# Designing a helical minibinder against a clostridial DNA alkylation repair protein

The site on this DNA alkylation repair protein from Clostridia is largely hydrophobic: its helices expose leucine, isoleucine and tryptophan side chains, bordered by charged and polar groups. A binder must cover the greasy surface while accommodating that border. The starting design is a 66-residue minibinder that presents two helices to the site. Every structure and every effect on binding described here comes from computational prediction, not measurement.

Target sequence, possibly one domain of the protein: MLKDSMQRTDLDRIKRLIINKSWWDSVDSLANIIGILCAKYPELVQNHILSWAESENIWLVRISVLFQLKYKENTDRELLKLIILKNTNNKEFFITKAFGWALREYSMTNKEWVKLFLESNTLQSLSVREASKYL

Starting design: NHASSPEERKEVKEMIEMLEILLEFLKNIVEKLKANGGNDKQLIQMIEEAIEDIEEVIKELKKLLQ

Backbone model:
Amino acid sequence: MLKDSMQRTDLDRIKRLIINKSWWDSVDSLANIIGILCAKYPELVQNHILSWAESENIWLVRISVLFQLKYKENTDRELLKLIILKNTNNKEFFITKAFGWALREYSMTNKEWVKLFLESNTLQSLSVREASKYL
Amino acid sequence: NHASSPEERKEVKEMIEMLEILLEFLKNIVEKLKANGGNDKQLIQMIEEAIEDIEEVIKELKKLLQ
């Protein structure tokens, strides 16, 4: 009989990739650096972020969602909405989780906007659960 | 740990691809900053450190595909 510590499934694989601290910390650091650069050079959003939001590469889509993660009151919520809605049919775990994370983080600044956004739009259930954590 | 399943290998390869795209993006920004007088020395240093970190992460991810 197989033991749970050695058994691999698609869900376990995704969890391991997410919690591998060395890889995850580097991706999070990149989103923050991209955010700093886009705040200083707003043309980078038009020239790069928007194309990454339409990429088939899930990690580029993820960066396009998360680059505003620390913007708080400076968040361009219409851009966040645009990027999320362009990708609502993408069921990839890392993208779905990124929607939830970005919306949860922004809810600490503008709870009512996030609440209305979730009520007005249909997202994957994981995104809704994660985004709603502090609502 | 090695990326052993086809799905794990695909996601690692996509992450490497993303990091290589971001490397080119960051290197281009650094070159522009240096060409324009280089007055943003702290920003240049931040980007160059990120480039080094990305190159190291790519190296480690490629080991998972071996």

Each trial mutates the current lead, initially the starting design, and is compared with it.

## 1. E7N + I29Y

E7N + I29Y is expected to be a much weaker binder and is not carried forward. In the lead's first helix, E7 only grazes target D10, while I29 rests against target L44. The variant cannot be placed reliably on the target. Tyrosine may fit poorly in the isoleucine's space, but the two effects cannot be separated.

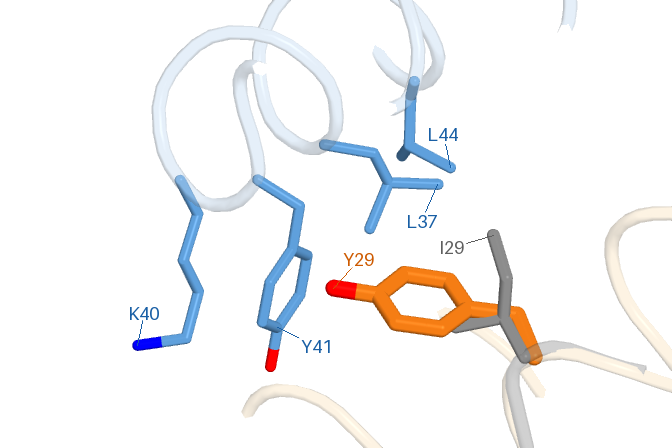
I29Y overlaid on the earlier pose near target L37, K40, Y41 and L44, with the old side chain gray, the new one orange and target residues blue. Here and below, any dashes link polar atoms that lie close in one sampled model; the text follows the consensus of the predictions, so the two can differ.

## 2. L43R + L61W

With L43R + L61W, a much weaker binder is expected, so the lead stands. On the second helix, binder L43 lies against target L37, K40 and Y41, and binder L61 meets target W23. No dependable binding geometry emerges. Arginine would bring positive charge beside target K40, and tryptophan may crowd target W23.

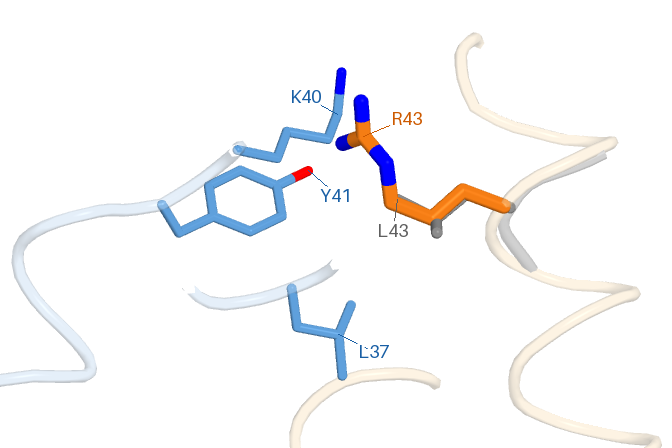
L43R overlaid on the earlier pose, with target L37, K40 and Y41.

## 3. M18V + F25M

M18V + F25M is expected to be a weaker binder and is set aside. Binder M18 covers target W59 and L60, and binder F25 sits among target I34, L44, H48 and W52. The variant's placement is uncertain. Both replacements remain hydrophobic, which suggests that reach or shape matters too.

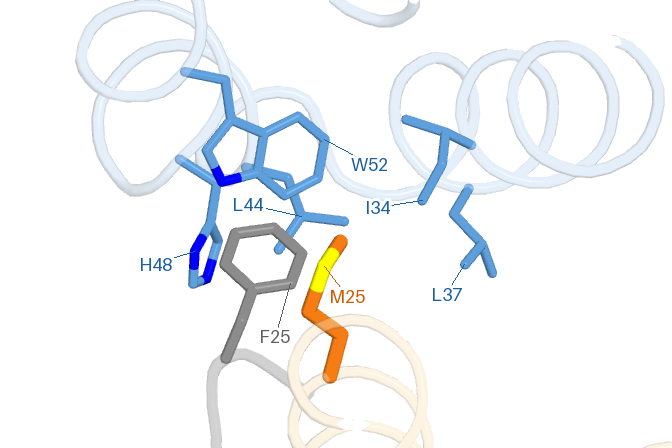
F25M with target I34, L37, L44, H48 and W52.

## 4. E14Q + M18F

E14Q + M18F is expected to be a much stronger binder and becomes the current lead. Binder F18 keeps the methionine's contacts with target W59 and L60 and extends to W23, L30 and I63, plausibly because a broad ring fills this hydrophobic hollow better. Binder Q14 retains the backbone hydrogen bond to target N57, now nestles against that residue, and adds a hydrogen bond to the backbone of target E56. Binder L33 also gains contact with target Y41. Either mutation, or both, could supply the gain.

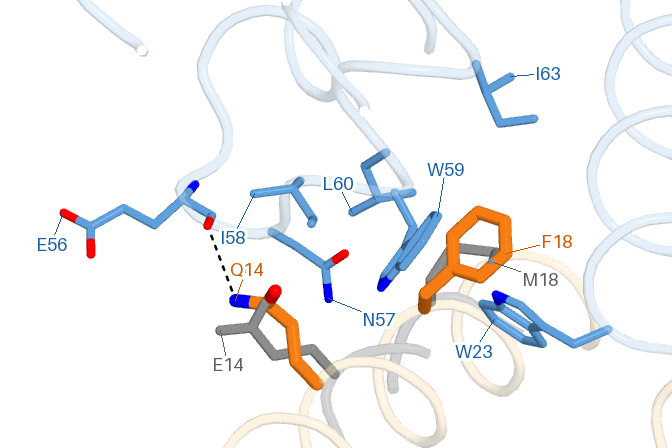
M18F and E14Q with target W23, E56, N57, W59, L60 and I63.

## 5. N1T + E11R

N1T + E11R is expected to be a comparable binder, leaving the lead in place. Neither original residue holds a steady target contact in the lead, nor does the new T1. Binder R11 forms a salt bridge with target E92, but the binder shifts and its F18 and L19 lose target W23. These changes may offset each other.

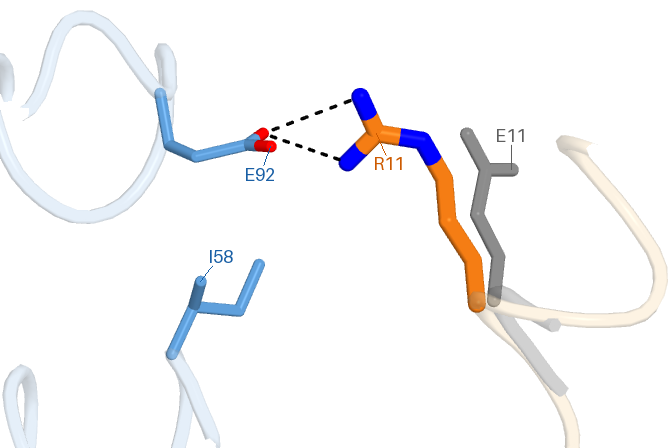
E11R with target I58 and E92, the old binder overlaid on the new pose.

## 6. F18Q + L33M

F18Q + L33M gives what is expected to be a much weaker binder, and is dropped. The variant has no reliable pose. Binder L33 had touched target Y41, and methionine preserves its nonpolar character. The likelier cause is replacing the binder's F18 ring with a polar amide beside target W59, L60 and I63.

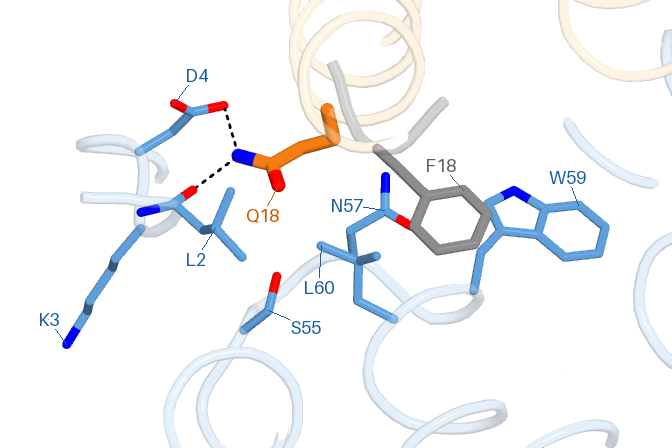
F18Q with target residues including N57, W59 and L60.

## 7. E17M + I47M

A much weaker binder is expected from E17M + I47M, and neither mutation is kept. Binder M17 still touches target N57 but cannot make the glutamate's hydrogen bond. Binder M47 contacts target L37, as the isoleucine did. The lost bond or the exchange of a branched side chain for a flexible one may contribute, though the contacts hardly explain so large a drop.

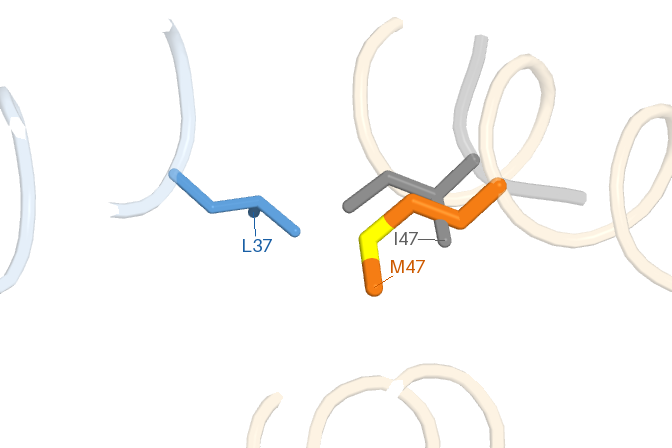
I47M with target L37.

## 8. N1Y + L43D

N1Y + L43D is expected to be a weaker binder, so the lead is retained. The binder's previously free N-terminal position now meets target L17. Binder D43 gains a salt bridge with target K40 and a hydrogen bond to Y41, but gives up the leucine's contact with L37. That target residue also loses binder I29 while gaining binder M46. The new polar bonds may not repay the disturbed hydrophobic packing.

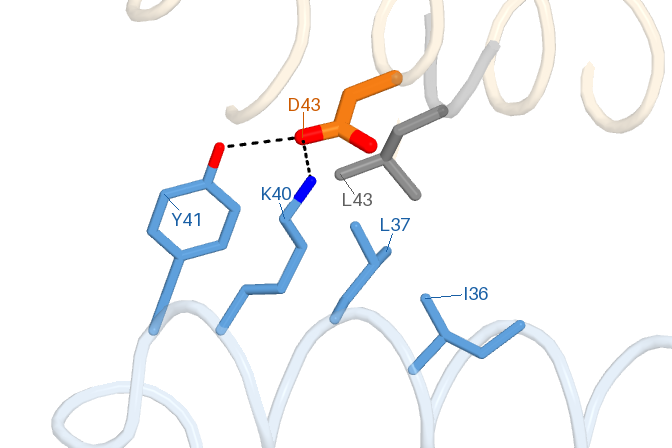
L43D with target I36, L37, K40 and Y41.

## 9. Q14L + M15R

Q14L + M15R is expected to be about as strong a binder as the lead, and is not adopted. Binder L14 loses the hydrogen bond to target E56 but keeps the backbone bond and packing with N57. Binder R15 retains target W23 and releases W59, which binder E11 now touches and hydrogen bonds. The glutamine's extra bond therefore appears dispensable in this combination.

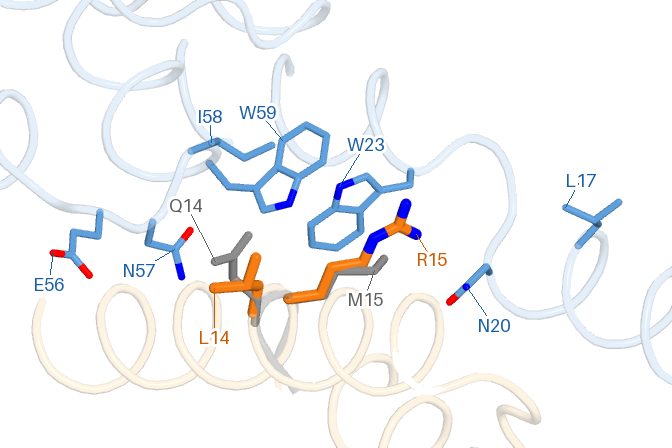
M15R and Q14L with target W23, E56, N57 and W59.

## 10. N1H + L64F

For N1H + L64F, the expectation is a weaker binder, and the lead is unchanged. Binder position 1 remains unengaged. Near the end of the second helix, F64 reaches target I14, where leucine had no steady partner, and binder I21 gains target W52. These added contacts do not explain the decline.

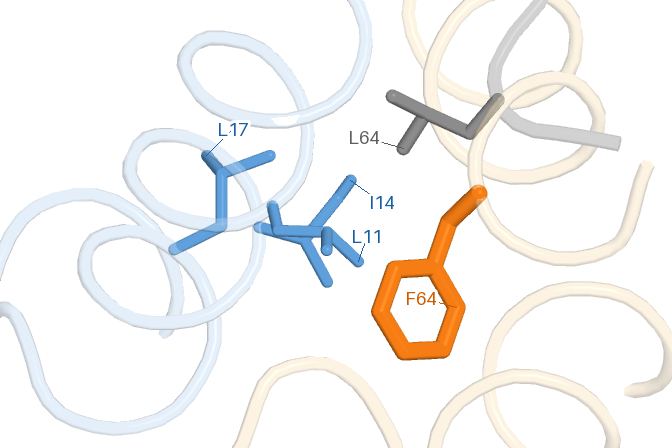
L64F with target L11, I14 and L17.

## 11. E11N + L64V

E11N + L64V is expected to be a stronger binder and takes over as the current lead. Both positions previously lacked steady contacts; now binder N11 meets target M6 and binder V64 meets target L17. The pose shifts, giving binder E8 a salt bridge with target R13, V12 a contact with target I14, and Q14 a hydrogen bond to the backbone of target I58. Binder F18 loses target W23. The smaller side chains may let the binder settle against the target's N-terminal region, although neither is tested alone.

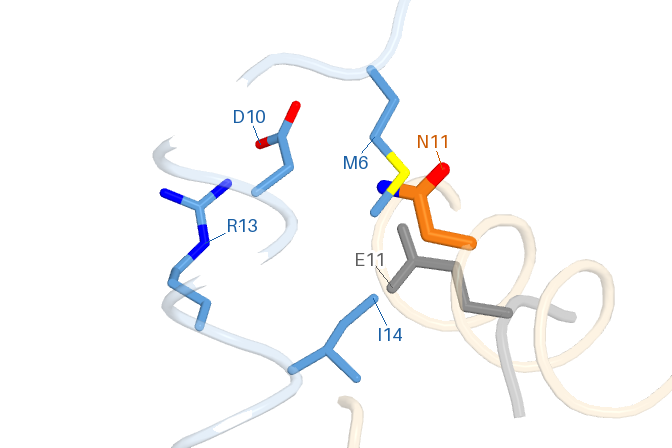
E11N with target M6, D10, R13 and I14.

## 12. E7L + L43M

E7L + L43M is expected to be a weaker binder and is discarded. Binder L7 removes a like-charge approach to target D10, and binder M43 keeps the leucine's contacts with target L37 and K40. However, the pose moves. Binder Q14 regains its bond to target E56, but binder E8, N11 and M15 lose target R13, M6 and W24, respectively. Those losses may outweigh any electrostatic relief.

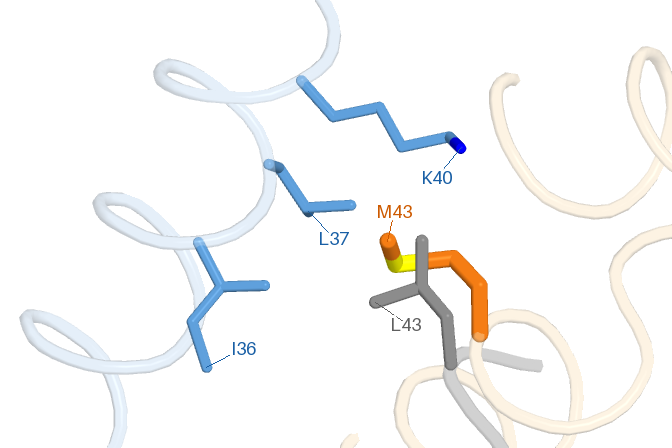
L43M with target I36, L37 and K40.

## 13. F18H + I47W

With F18H + I47W, the design is expected to be a much weaker binder and goes no further. Its position on the target is unresolved. Histidine offers target W59, L60 and I63 a smaller, more polar ring, while tryptophan adds considerable bulk where binder I47 met target L37. Either could disrupt the fit.

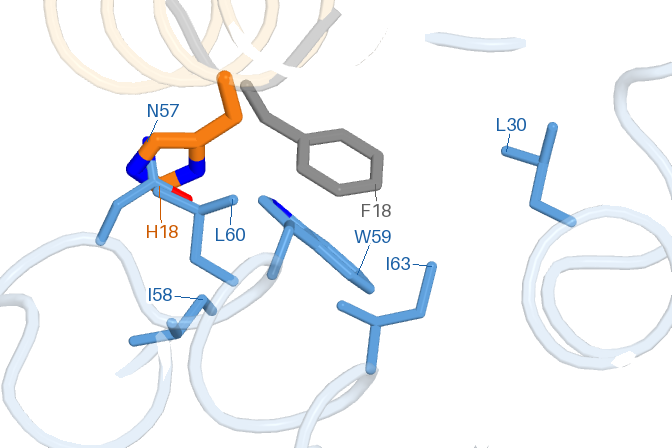
F18H overlaid on the earlier pose, with target L30, W59, L60 and I63.

## 14. I29K + A50Y

I29K + A50Y is expected to be a much weaker binder, and the lead stays. Binder K29 still touches target L37 and L44, but brings charge to a nonpolar patch. Binder Y50 presses against target L30 and I33, where alanine only brushed I33. The binder shifts, its F25 gaining target L37 while its E8, N11 and V12 lose target R13, M6 and I14. The added bulk may force this displacement.

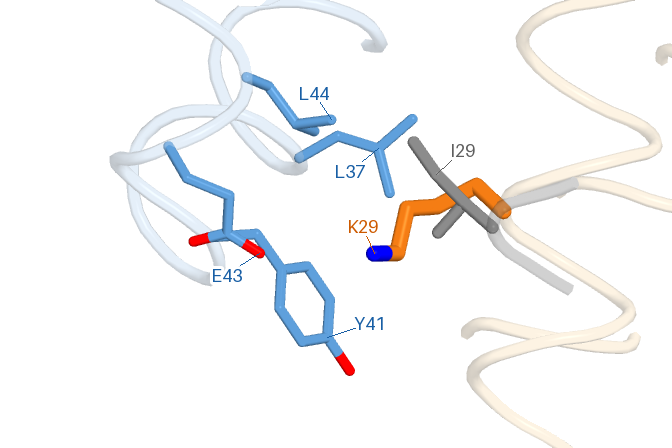
I29K with target L37, Y41, E43 and L44.

## 15. N11E + D53E

A weaker binder is expected from N11E + D53E, which is not retained. Neither glutamate holds a steady contact, so the binder loses N11's contact with target M6 and D53's with target W23. In the shifted pose, binder Q14 trades target I58 for E56 and binder F18 regains target W23, but the links to target R13 and W24 disappear. This partial reversal of trial 11 is consistent with a role for N11, though D53E confounds the comparison.

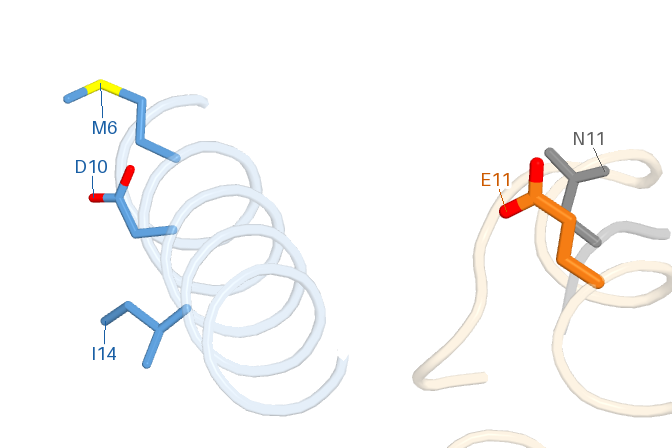
N11E with target M6, D10 and I14.

## 16. F18Y + E56V

F18Y + E56V is expected to be a similarly strong binder and does not replace the lead. Binder Y18 preserves the contacts with target W59, L60 and I63, suggesting that the hydroxyl is tolerated when the six-membered ring remains. Binder position 56 goes from skimming target N20 to having no steady partner. Binder E7 gains a salt bridge with target K3, while binder Q14 loses its bond to target I58 and binder M15 loses target W24.

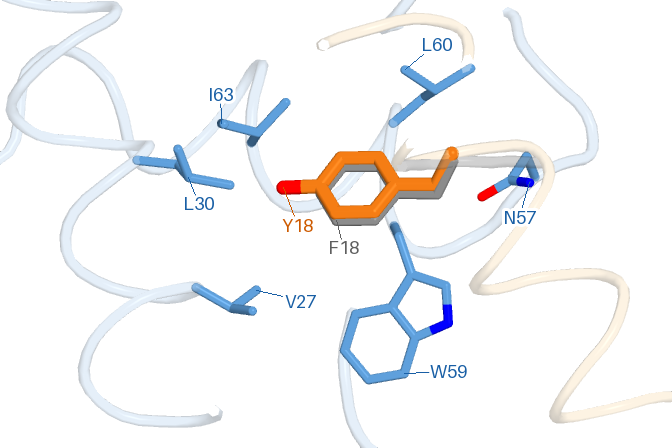
F18Y with target L30, W59, L60 and I63.

## 17. F18N + F25W

F18N + F25W is expected to be a much weaker binder and is not taken up. No trustworthy pose is found. Asparagine is short and polar for the hollow at target W59, L60 and I63, and tryptophan may overfill the pocket at target I34, L44, H48 and W52.

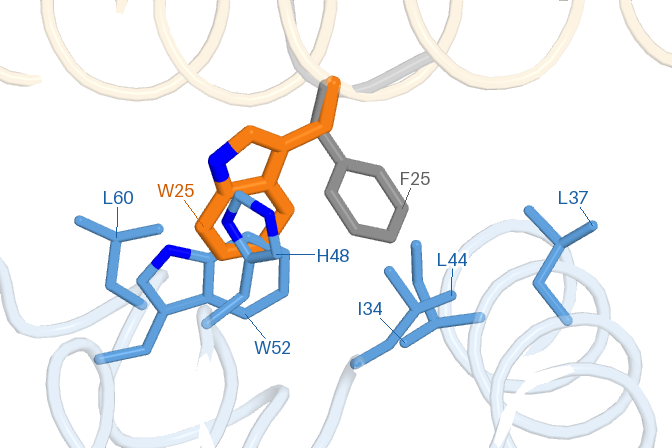
F25W overlaid on the earlier pose, with target I34, L44, H48 and W52.

## What this target wants from a binder

The best design comes from trial 11 and carries E11N + E14Q + M18F + L64V. It is expected to be a much stronger binder than the starting design, and its interface is predicted with confidence.

Final design: NHASSPEERKNVKQMIEFLEILLEFLKNIVEKLKANGGNDKQLIQMIEEAIEDIEEVIKELKKVLQ

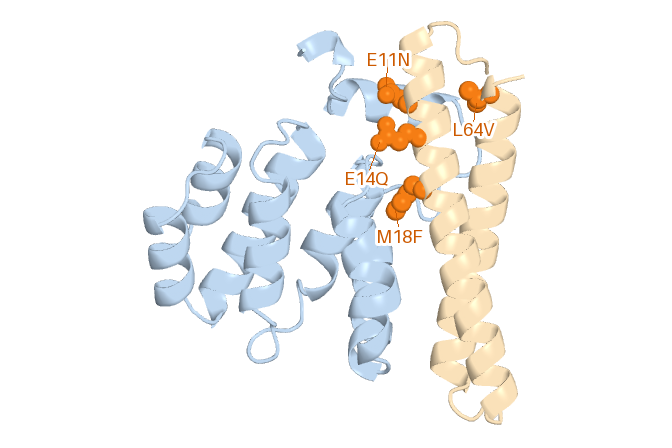
The final complex, with the target pale blue, the binder pale orange and side chains that differ from the start as orange spheres.

The predictions favor a hydrophobic stripe along the binder's first helix. Position 18 suits phenylalanine or tyrosine against target W59, L60 and I63, and position 25 suits phenylalanine among target I34, L44, H48 and W52. Binder I21 and L22 fill the space between, while binder I29, L43 and I47 surround target L37 with branched aliphatic side chains.

At the border, the favored arrangement has binder E17 and Q14 hydrogen bonding to target N57, though leucine appears tolerated at 14. Compact N11 and V64 accompany a pose in which binder E8 pairs with target R13.

Because all mutations come in pairs, individual preferences remain inferences. The predictions disfavor small or polar residues at binder position 18, charge at 29 or 43, and bulky aromatics at 29, 47, 50, 61 or 64. A new salt bridge or extra contact is no guarantee of stronger predicted binding, particularly when existing packing is lost.